Mutating a minibinder against a GNAT family acetyltransferase

The target was a GNAT family acetyltransferase from Rhodobacterales, possibly a single domain of the full protein, with this sequence: MTDVATPRRAGPEDVPGIAAVLNGWIDKTDWMPRIYSADEIEGFIGAALPHRIIWVVGDPIEGYLSFDPKTAKIGALYCSRTGAGCGKALMEAAKAGRDFLWLHTNPPNSRAQAFYRREGFVPVGSEIPPEPPETVPELRMEWRR

The starting design was a 63-residue minibinder: METEKQRRLRRFMQLPRSERKEKVSRFLRQLFGDDPEFIELVAEEYLKRMERRYRRYLEAEKQ

In silico complex, binder last:
Amino acid sequence: MTDVATPRRAGPEDVPGIAAVLNGWIDKTDWMPRIYSADEIEGFIGAALPHRIIWVVGDPIEGYLSFDPKTAKIGALYCSRTGAGCGKALMEAAKAGRDFLWLHTNPPNSRAQAFYRREGFVPVGSEIPPEPPETVPELRMEWRR
Amino acid sequence: METEKQRRLRRFMQLPRSERKEKVSRFLRQLFGDDPEFIELVAEEYLKRMERRYRRYLEAEKQ
């Protein structure tokens, strides 16, 4: 039997593991400069945790999804392995008990858009032009049960 | 003796606060996506934590 681990809500003890996923992604992503040390990245995750629901999957943690329950916004989704069902498992956790979710994606990120479309998200409205210092447009996508 | 972590903190804290906030906020937008209210909250929390850590470091350095 091959199973994706069941997602769970993260607590403060999970901050190092969440940070490891993000630091791994930064190190593997050629266009993402290593500006902050691994420890500083962990600090950002620690600062974010009180203001978001974070779902994690795996032991050790292999992926996470950051979610704002007040606005139904998905703010982040990272998995250390692609094609392993990690993103889908995390998305199912975010969908549980909800009829609506939304996010912003970047139009050039075709892999992320393909994933969101498979998950039932549809684009809404026109691209949002960047406001300085931003340089990349955003696109709102919504999921409705 | 100053550790590498303490040296990085000292360098960061030598920047004006507005520059520190801008640098952190720009990075958080790359990391968490453009969410102005969330980025503001996280950036402020992070800056305050670093300010407290640096103050304690300076006090310990004196005695």
């Amino acid at each position: 039997m091959t199973d994706v681990a069941t997602p769970r809500r993260a607590g403060p003890e999970d901050v190092p593991g969440i940070a490891a996923v993000l630091n791994g992604w930064i190190d593997k992503t050629d266009w993402m400069p290593r500006i902050y040390s691994a420890d500083e990245i962990e600090g950002f995750i620690g600062a974010a945790l009180p203001h978001r629901i974070i779902w994690v999957v795996g032991d050790p943690i292999e992926g996470y999804l950051s979610f704002d329950p007040k606005t139904a916004k998905i703010g982040a989704l990272y998995c250390s392995r692609t094609g392993a069902g990690c993103g889908k498992a995390l998305m199912e956790a975010a969908k549980a008990g909800r009829d609506f979710l939304w996010l912003h994606t970047n139009p050039p990120n075709s892999r992320a858009q393909a994933f969101y479309r498979r998950e039932g998200f549809v684009p809404v409205g026109s691209e949002i032009p960047p406001e300085p210092p931003e340089t990349v447009p955003e696109l709102r996508m919504e999921w409705r049960r | 003796m100053e550790t590498e972590k303490q040296r990085r903190l000292r360098r960061f804290m030598q920047l004006p606060r507005s520059e520190r906030k801008e640098k952190v906020s720009r990075f958080l937008r790359q990391l968490f996506g453009d969410d102005p209210e969330f980025i503001e909250l996280v950036a402020e929390e992070y800056l305050k934590r670093m300010e407290r850590r640096y103050r304690r470091y300076l006090e310990a350095e004196k005695q």

The site on the target combined nonpolar and aromatic residues, including L22, I26, M32, Y36, F44 and A48, with charged ones such as D39, E40, R52, K73, E134 and E138. All structures and binding outcomes here were predicted by computation, and none was measured. Each mutant was made from the best design so far, called the baseline, and compared with it.

The F12Q variant was a keeper, predicted to bind better than the starting design. The original binder could not be placed reliably on the target, whereas the mutant docked with Q12, in its first helix, just grazing target E40. A polar amide may have suited this acidic neighbor better than a phenyl ring, although so light a contact hardly explained the gain.

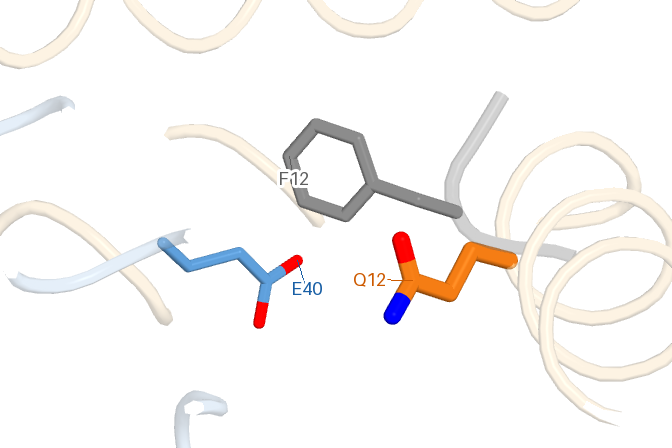
F12Q beside target E40, with the old side chain in gray, the new one in orange and the target in blue. Dashes in these pictures mark polar contacts in a single prediction; a bond that most other predictions lack is treated as absent in the text.

D34K was evaluated next, and the prediction for binding was favorable. This binder loop residue made a backbone hydrogen bond to target K73 both before and after the mutation. Reversing its charge plausibly suited the nearby target glutamates, and K34 was carried forward.

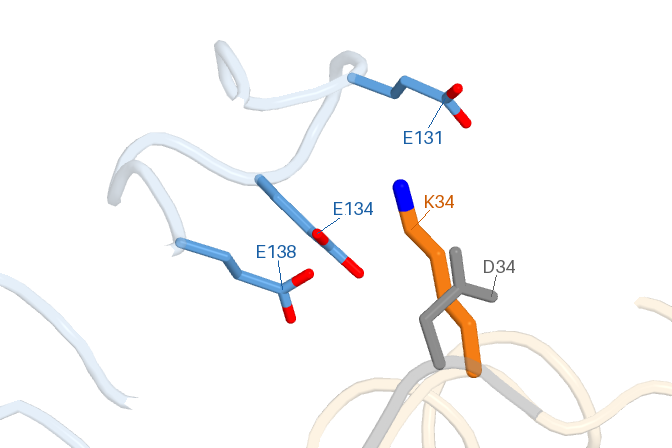
D34K with target E131, E134 and E138.

Carrying F38V, the binder was essentially unchanged in predicted binding. In its third helix, F38 had rested against target A48, H51 and R52, while valine reached only R52. Binder E37 gained a salt bridge to target K70 as binder R53 lost one to target D39. The ring seemed dispensable here, but without an improvement the baseline kept F38.

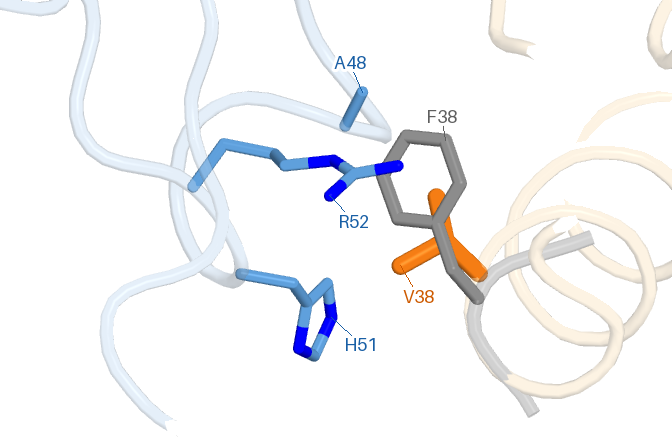
F38V with target A48, H51 and R52.

With V42Y in place, the binder was predicted to fall far short of the baseline. V42, in the third helix, had nestled against target F44 and A48, and the mutant had no dependable binding mode. Tyrosine was probably too large for that space.

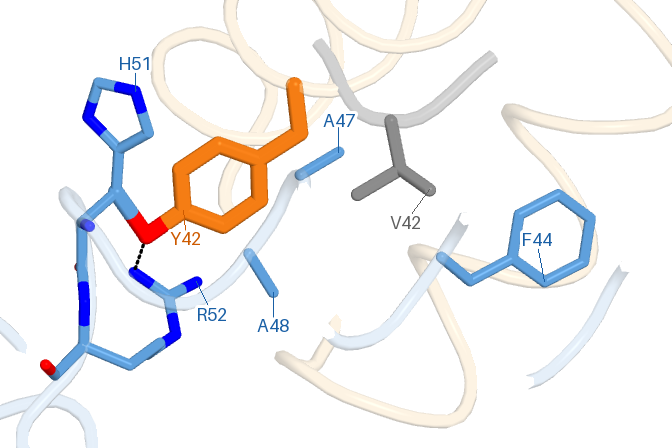
V42Y with target F44, A47, A48, H51 and R52.

The binder with L31I was a stronger predicted hit and became the baseline. In the second helix, leucine had touched target L22 and M32; isoleucine kept L22 and made a backbone hydrogen bond to target Y78. Binder F32 also reached target A48 and binder K34 paired with target E138, though binder F27 left target I35. Branching closer to the backbone may have seated the helix better.

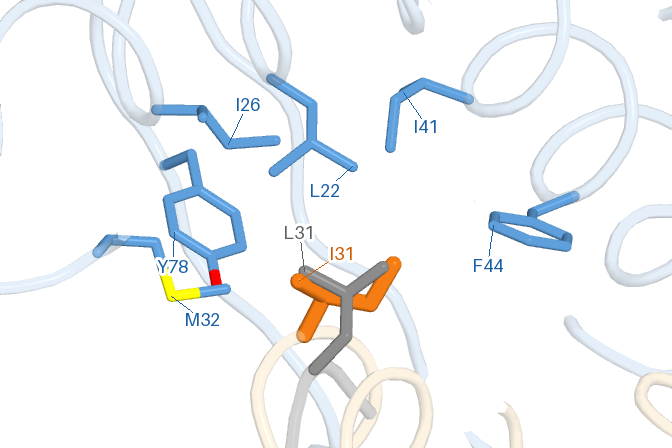
L31I with target L22, I26, M32, I41, F44 and Y78.

For K34M, the model indicated impaired binding. The loop lysine had provided a backbone hydrogen bond to target K73 and a salt bridge to target E138, whereas methionine only brushed target A48 and R52. Binder R29 took over the pairing with E138, but binder F32 lost target A48, among other shifts. Lysine had now outperformed both an acidic and a neutral residue, suggesting that its positive charge mattered.

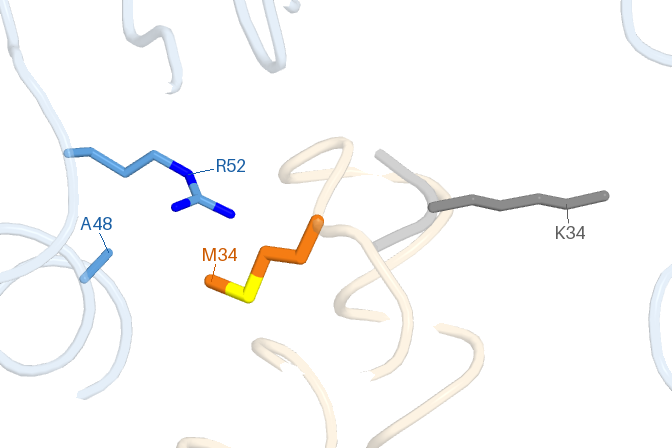
K34M with target A48 and R52, the old binder laid onto the new pose.

The I31M+M50N variant was dropped, with far worse predicted binding. Binder M31 spread across target L22, W25, I26 and M32, while N50, in the third helix, gave up a faint contact with target E40. Binder F27 and V42 lost their contacts with target M32 and F44, respectively. The longer side chain at 31 may have displaced its neighbors, but neither mutation could be blamed alone.

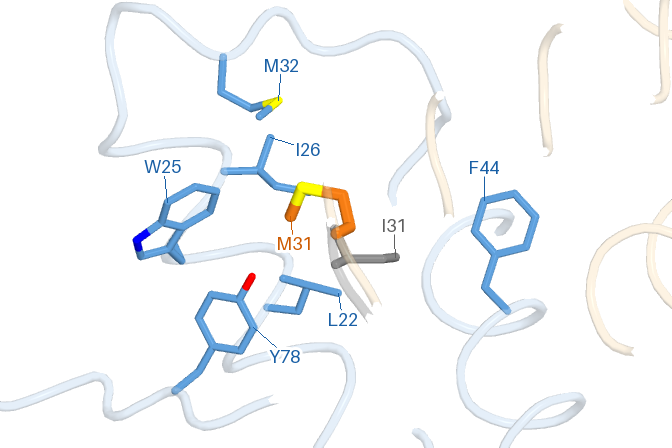
I31M with target L22, W25, I26, M32, F44 and Y78.

When V24A was evaluated, the computed effect on binding was favorable. In the second helix, alanine kept the backbone hydrogen bond to target Y36 and the contact with target F44, but no longer pressed against Y36. Binder R8 gained a salt bridge and Q12 a hydrogen bond to target E40, although binder F32 and V42 left target F44. The smaller residue perhaps let the first helix settle closer, and A24 joined the baseline.

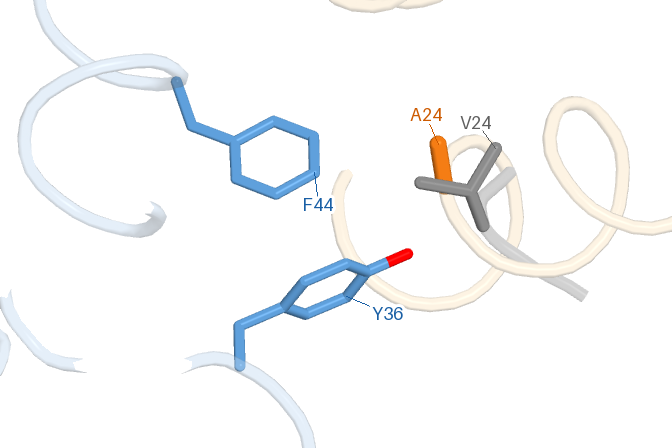
V24A with target Y36 and F44.

Carrying M13A, the binder was severely impaired in predicted binding. Neither residue at this first-helix position touched the target consistently, so direct contacts did not explain the result. Binder R8 lost its packing against target E40 and binder K23 left target I35, hinting that methionine supported the binder's own structure.

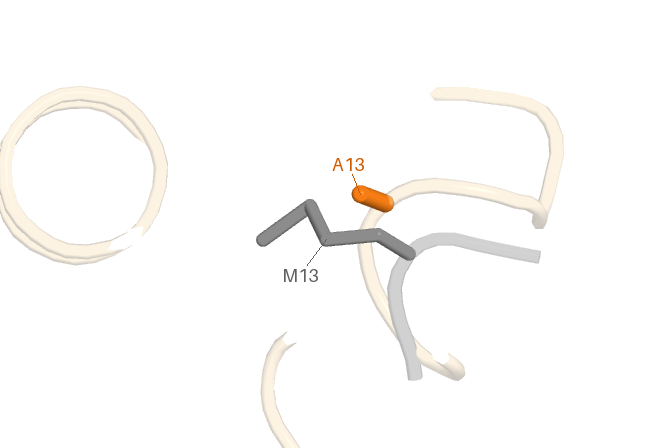
M13A, with no target residue close enough to be drawn.

With R29Q+V42M in place, the binder was expected to underperform the baseline by a wide margin. R29, in the second helix, had formed a salt bridge with target E134, and V42 had lain against target A47 and A48. The mutant could not be docked with confidence, which might have reflected the lost charge, the longer side chain at 42, or both.

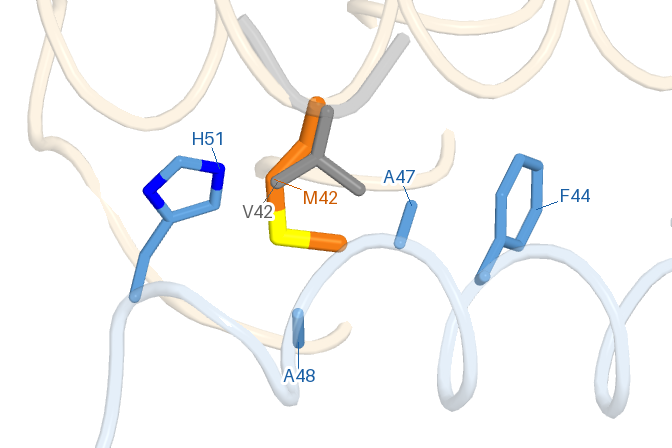
V42M with target F44, A47, A48 and H51.

The binder with K23R was a weaker predicted hit than the baseline. This second-helix lysine had lain along target I35 and Y36, while arginine only skimmed Y36. A new hydrogen bond from binder E45 to target H51 did not compensate. Since the charge was conserved, side-chain shape was the likelier cause in this baseline.

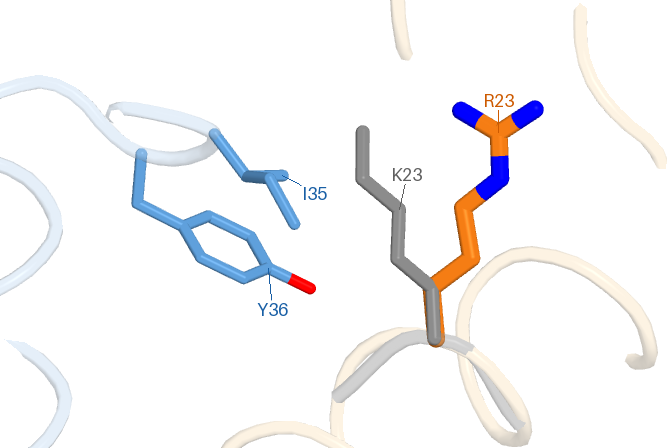
K23R with target I35 and Y36.

Modeling L41A+M50R gave improved binding, and both third-helix mutations were kept. Binder position 41 stayed at the fringe of target H51. M50 had made no lasting contact, but R50 lay against target E40 and formed a salt bridge with it. That charge pair was a plausible source of the gain, although the mutations were not tested separately.

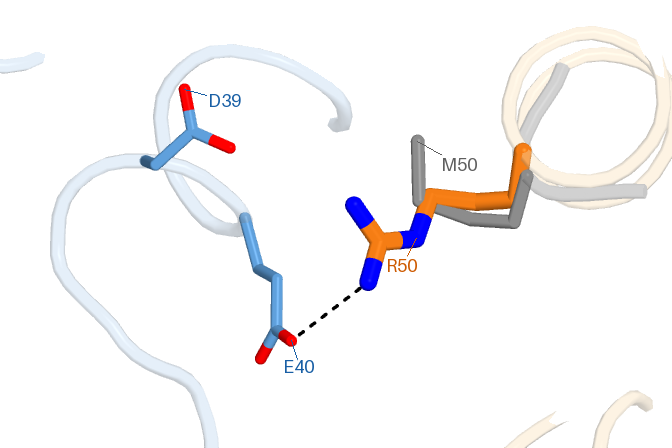
M50R with target D39 and E40.

The R20W variant was discarded, as it was predicted to bind far worse. R20, in the second helix, had scarcely reached target Y36, yet tryptophan left the binder without a reliable placement. The old contact did not explain so large an effect; added bulk or lost charge near target E40 may have contributed.

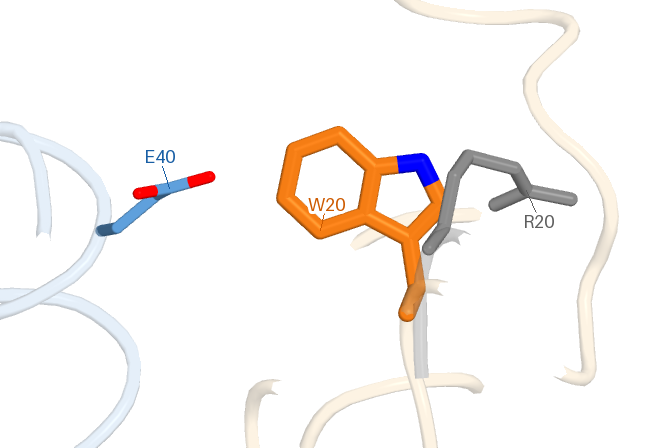
R20W with target E40.

K23I+E45F was evaluated, and the binding prediction was strongly unfavorable. Binder K23 had leaned on target Y36, whereas isoleucine only grazed I35 and Y36. In the third helix, F45 met target A47 as glutamate had. Binder Y46 gained contacts with target Y36 and E40, but binder K5, R8 and A24 lost their packing against target D39, E40 and F44, respectively. Either mutation could have caused this shift.

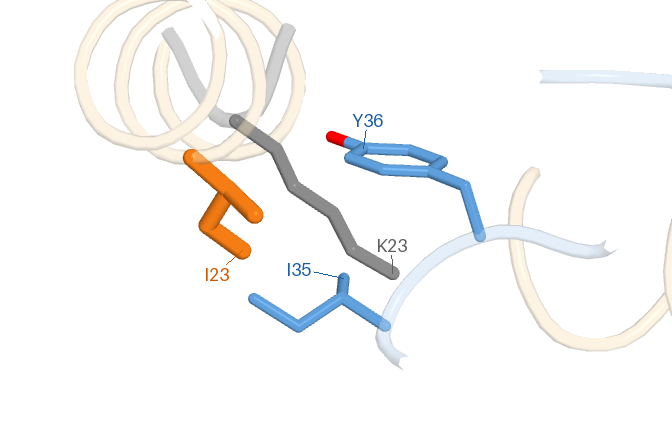
K23I with target I35 and Y36.

Carrying R20W+F32L, the binder was greatly impaired in modeled binding and had no trustworthy pose. F32, in the second helix, had sat against target I45, A48 and S66, while R20 had lightly touched target Y36. Because R20W alone had been similarly damaging, the effect of leucine remained unknown.

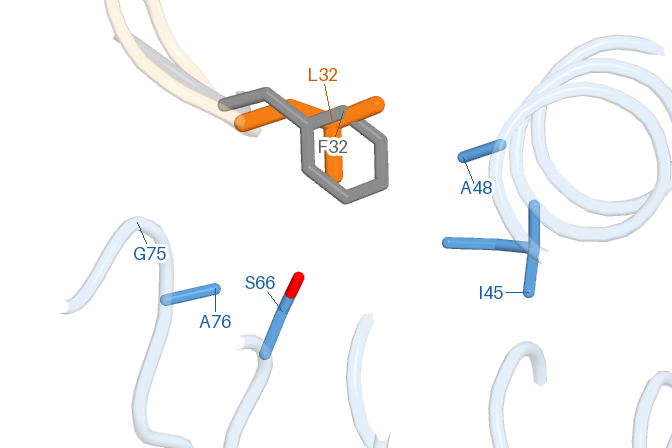
F32L with target I45, A48, S66, G75 and A76.

With V42I in place, the binder was predicted to trail the baseline. Isoleucine kept valine's contacts with target A47 and A48 but exchanged H51 for F44. Binder F32 and Y46 gained contacts, while binder K5, R8 and K23 lost packing against target D39, E40 and Y36. Even one extra carbon seemed to shift the binder, consistent with the limited room suggested by V42Y.

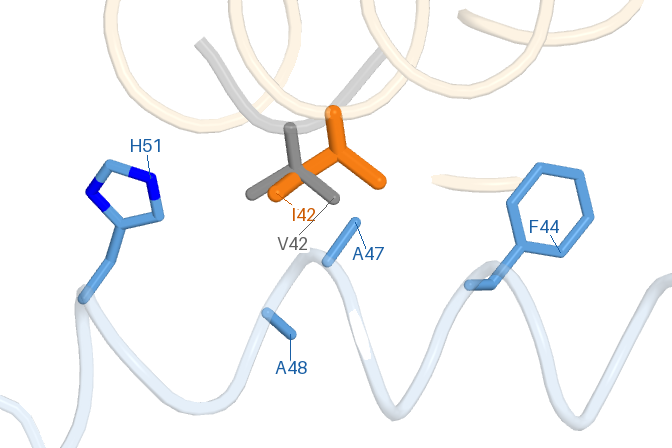
V42I with target F44, A47, A48 and H51.

The binder with Q30W was a weaker hit in the prediction. Both side chains at this second-helix position rested on target M32. However, binder F27 lost target I26 and M32, and binder K34 lost its backbone hydrogen bond to target K73. The bulky indole may have crowded out these interactions.

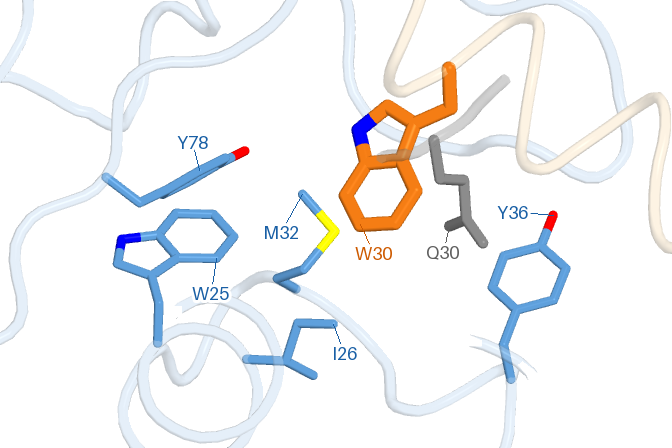
Q30W with target W25, I26, M32, Y36 and Y78.

For K23R, retested on the baseline containing L41A+M50R, the model indicated essentially unaltered binding. Arginine again loosened the contact with target Y36, while binder R8 gained one with target S37. This time lysine had no packing against target I35 to lose, which may have softened the effect. The baseline retained K23.

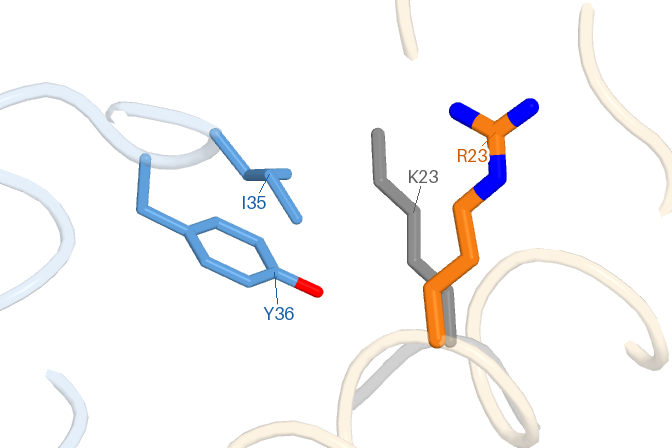
K23R with target I35 and Y36.

The best design carried F12Q+V24A+L31I+D34K+L41A+M50R. It had a confidently modeled interface and was predicted to bind far better than the start. Its sequence was: METEKQRRLRRQMQLPRSERKEKASRFLRQIFGKDPEFIEAVAEEYLKRRERRYRRYLEAEKQ

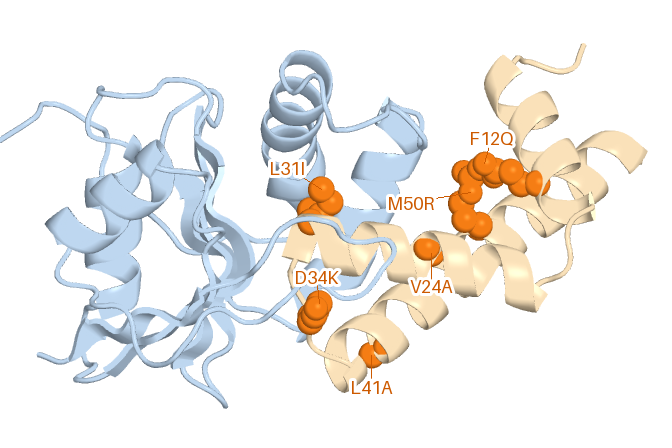
The final complex, with the target in pale blue, the binder in pale orange and the side chains that differ from the start as orange spheres.

Overall, the predictions favored a closely fitted nonpolar center. Binder A24, F27 and L28 gathered around target F44, binder I31 met target L22, and binder F32, F38 and V42 surrounded target A48. Fit seemed to matter more than bulk: alanine was preferred at 24, isoleucine at 31 and valine at 42, while 38 tolerated a smaller residue.

Around that center, the predictions favored positive or polar side chains facing the target's acidic residues. Binder R8, Q12 and R50 converged on target E40, binder R53 paired with target D39, and binder K34 paired with target E134 while keeping its backbone hydrogen bond to target K73. They argued against enlarging binder position 42, placing tryptophan at 20 or 30, removing the charge at 34 or trimming M13, and they showed no benefit from replacing K23.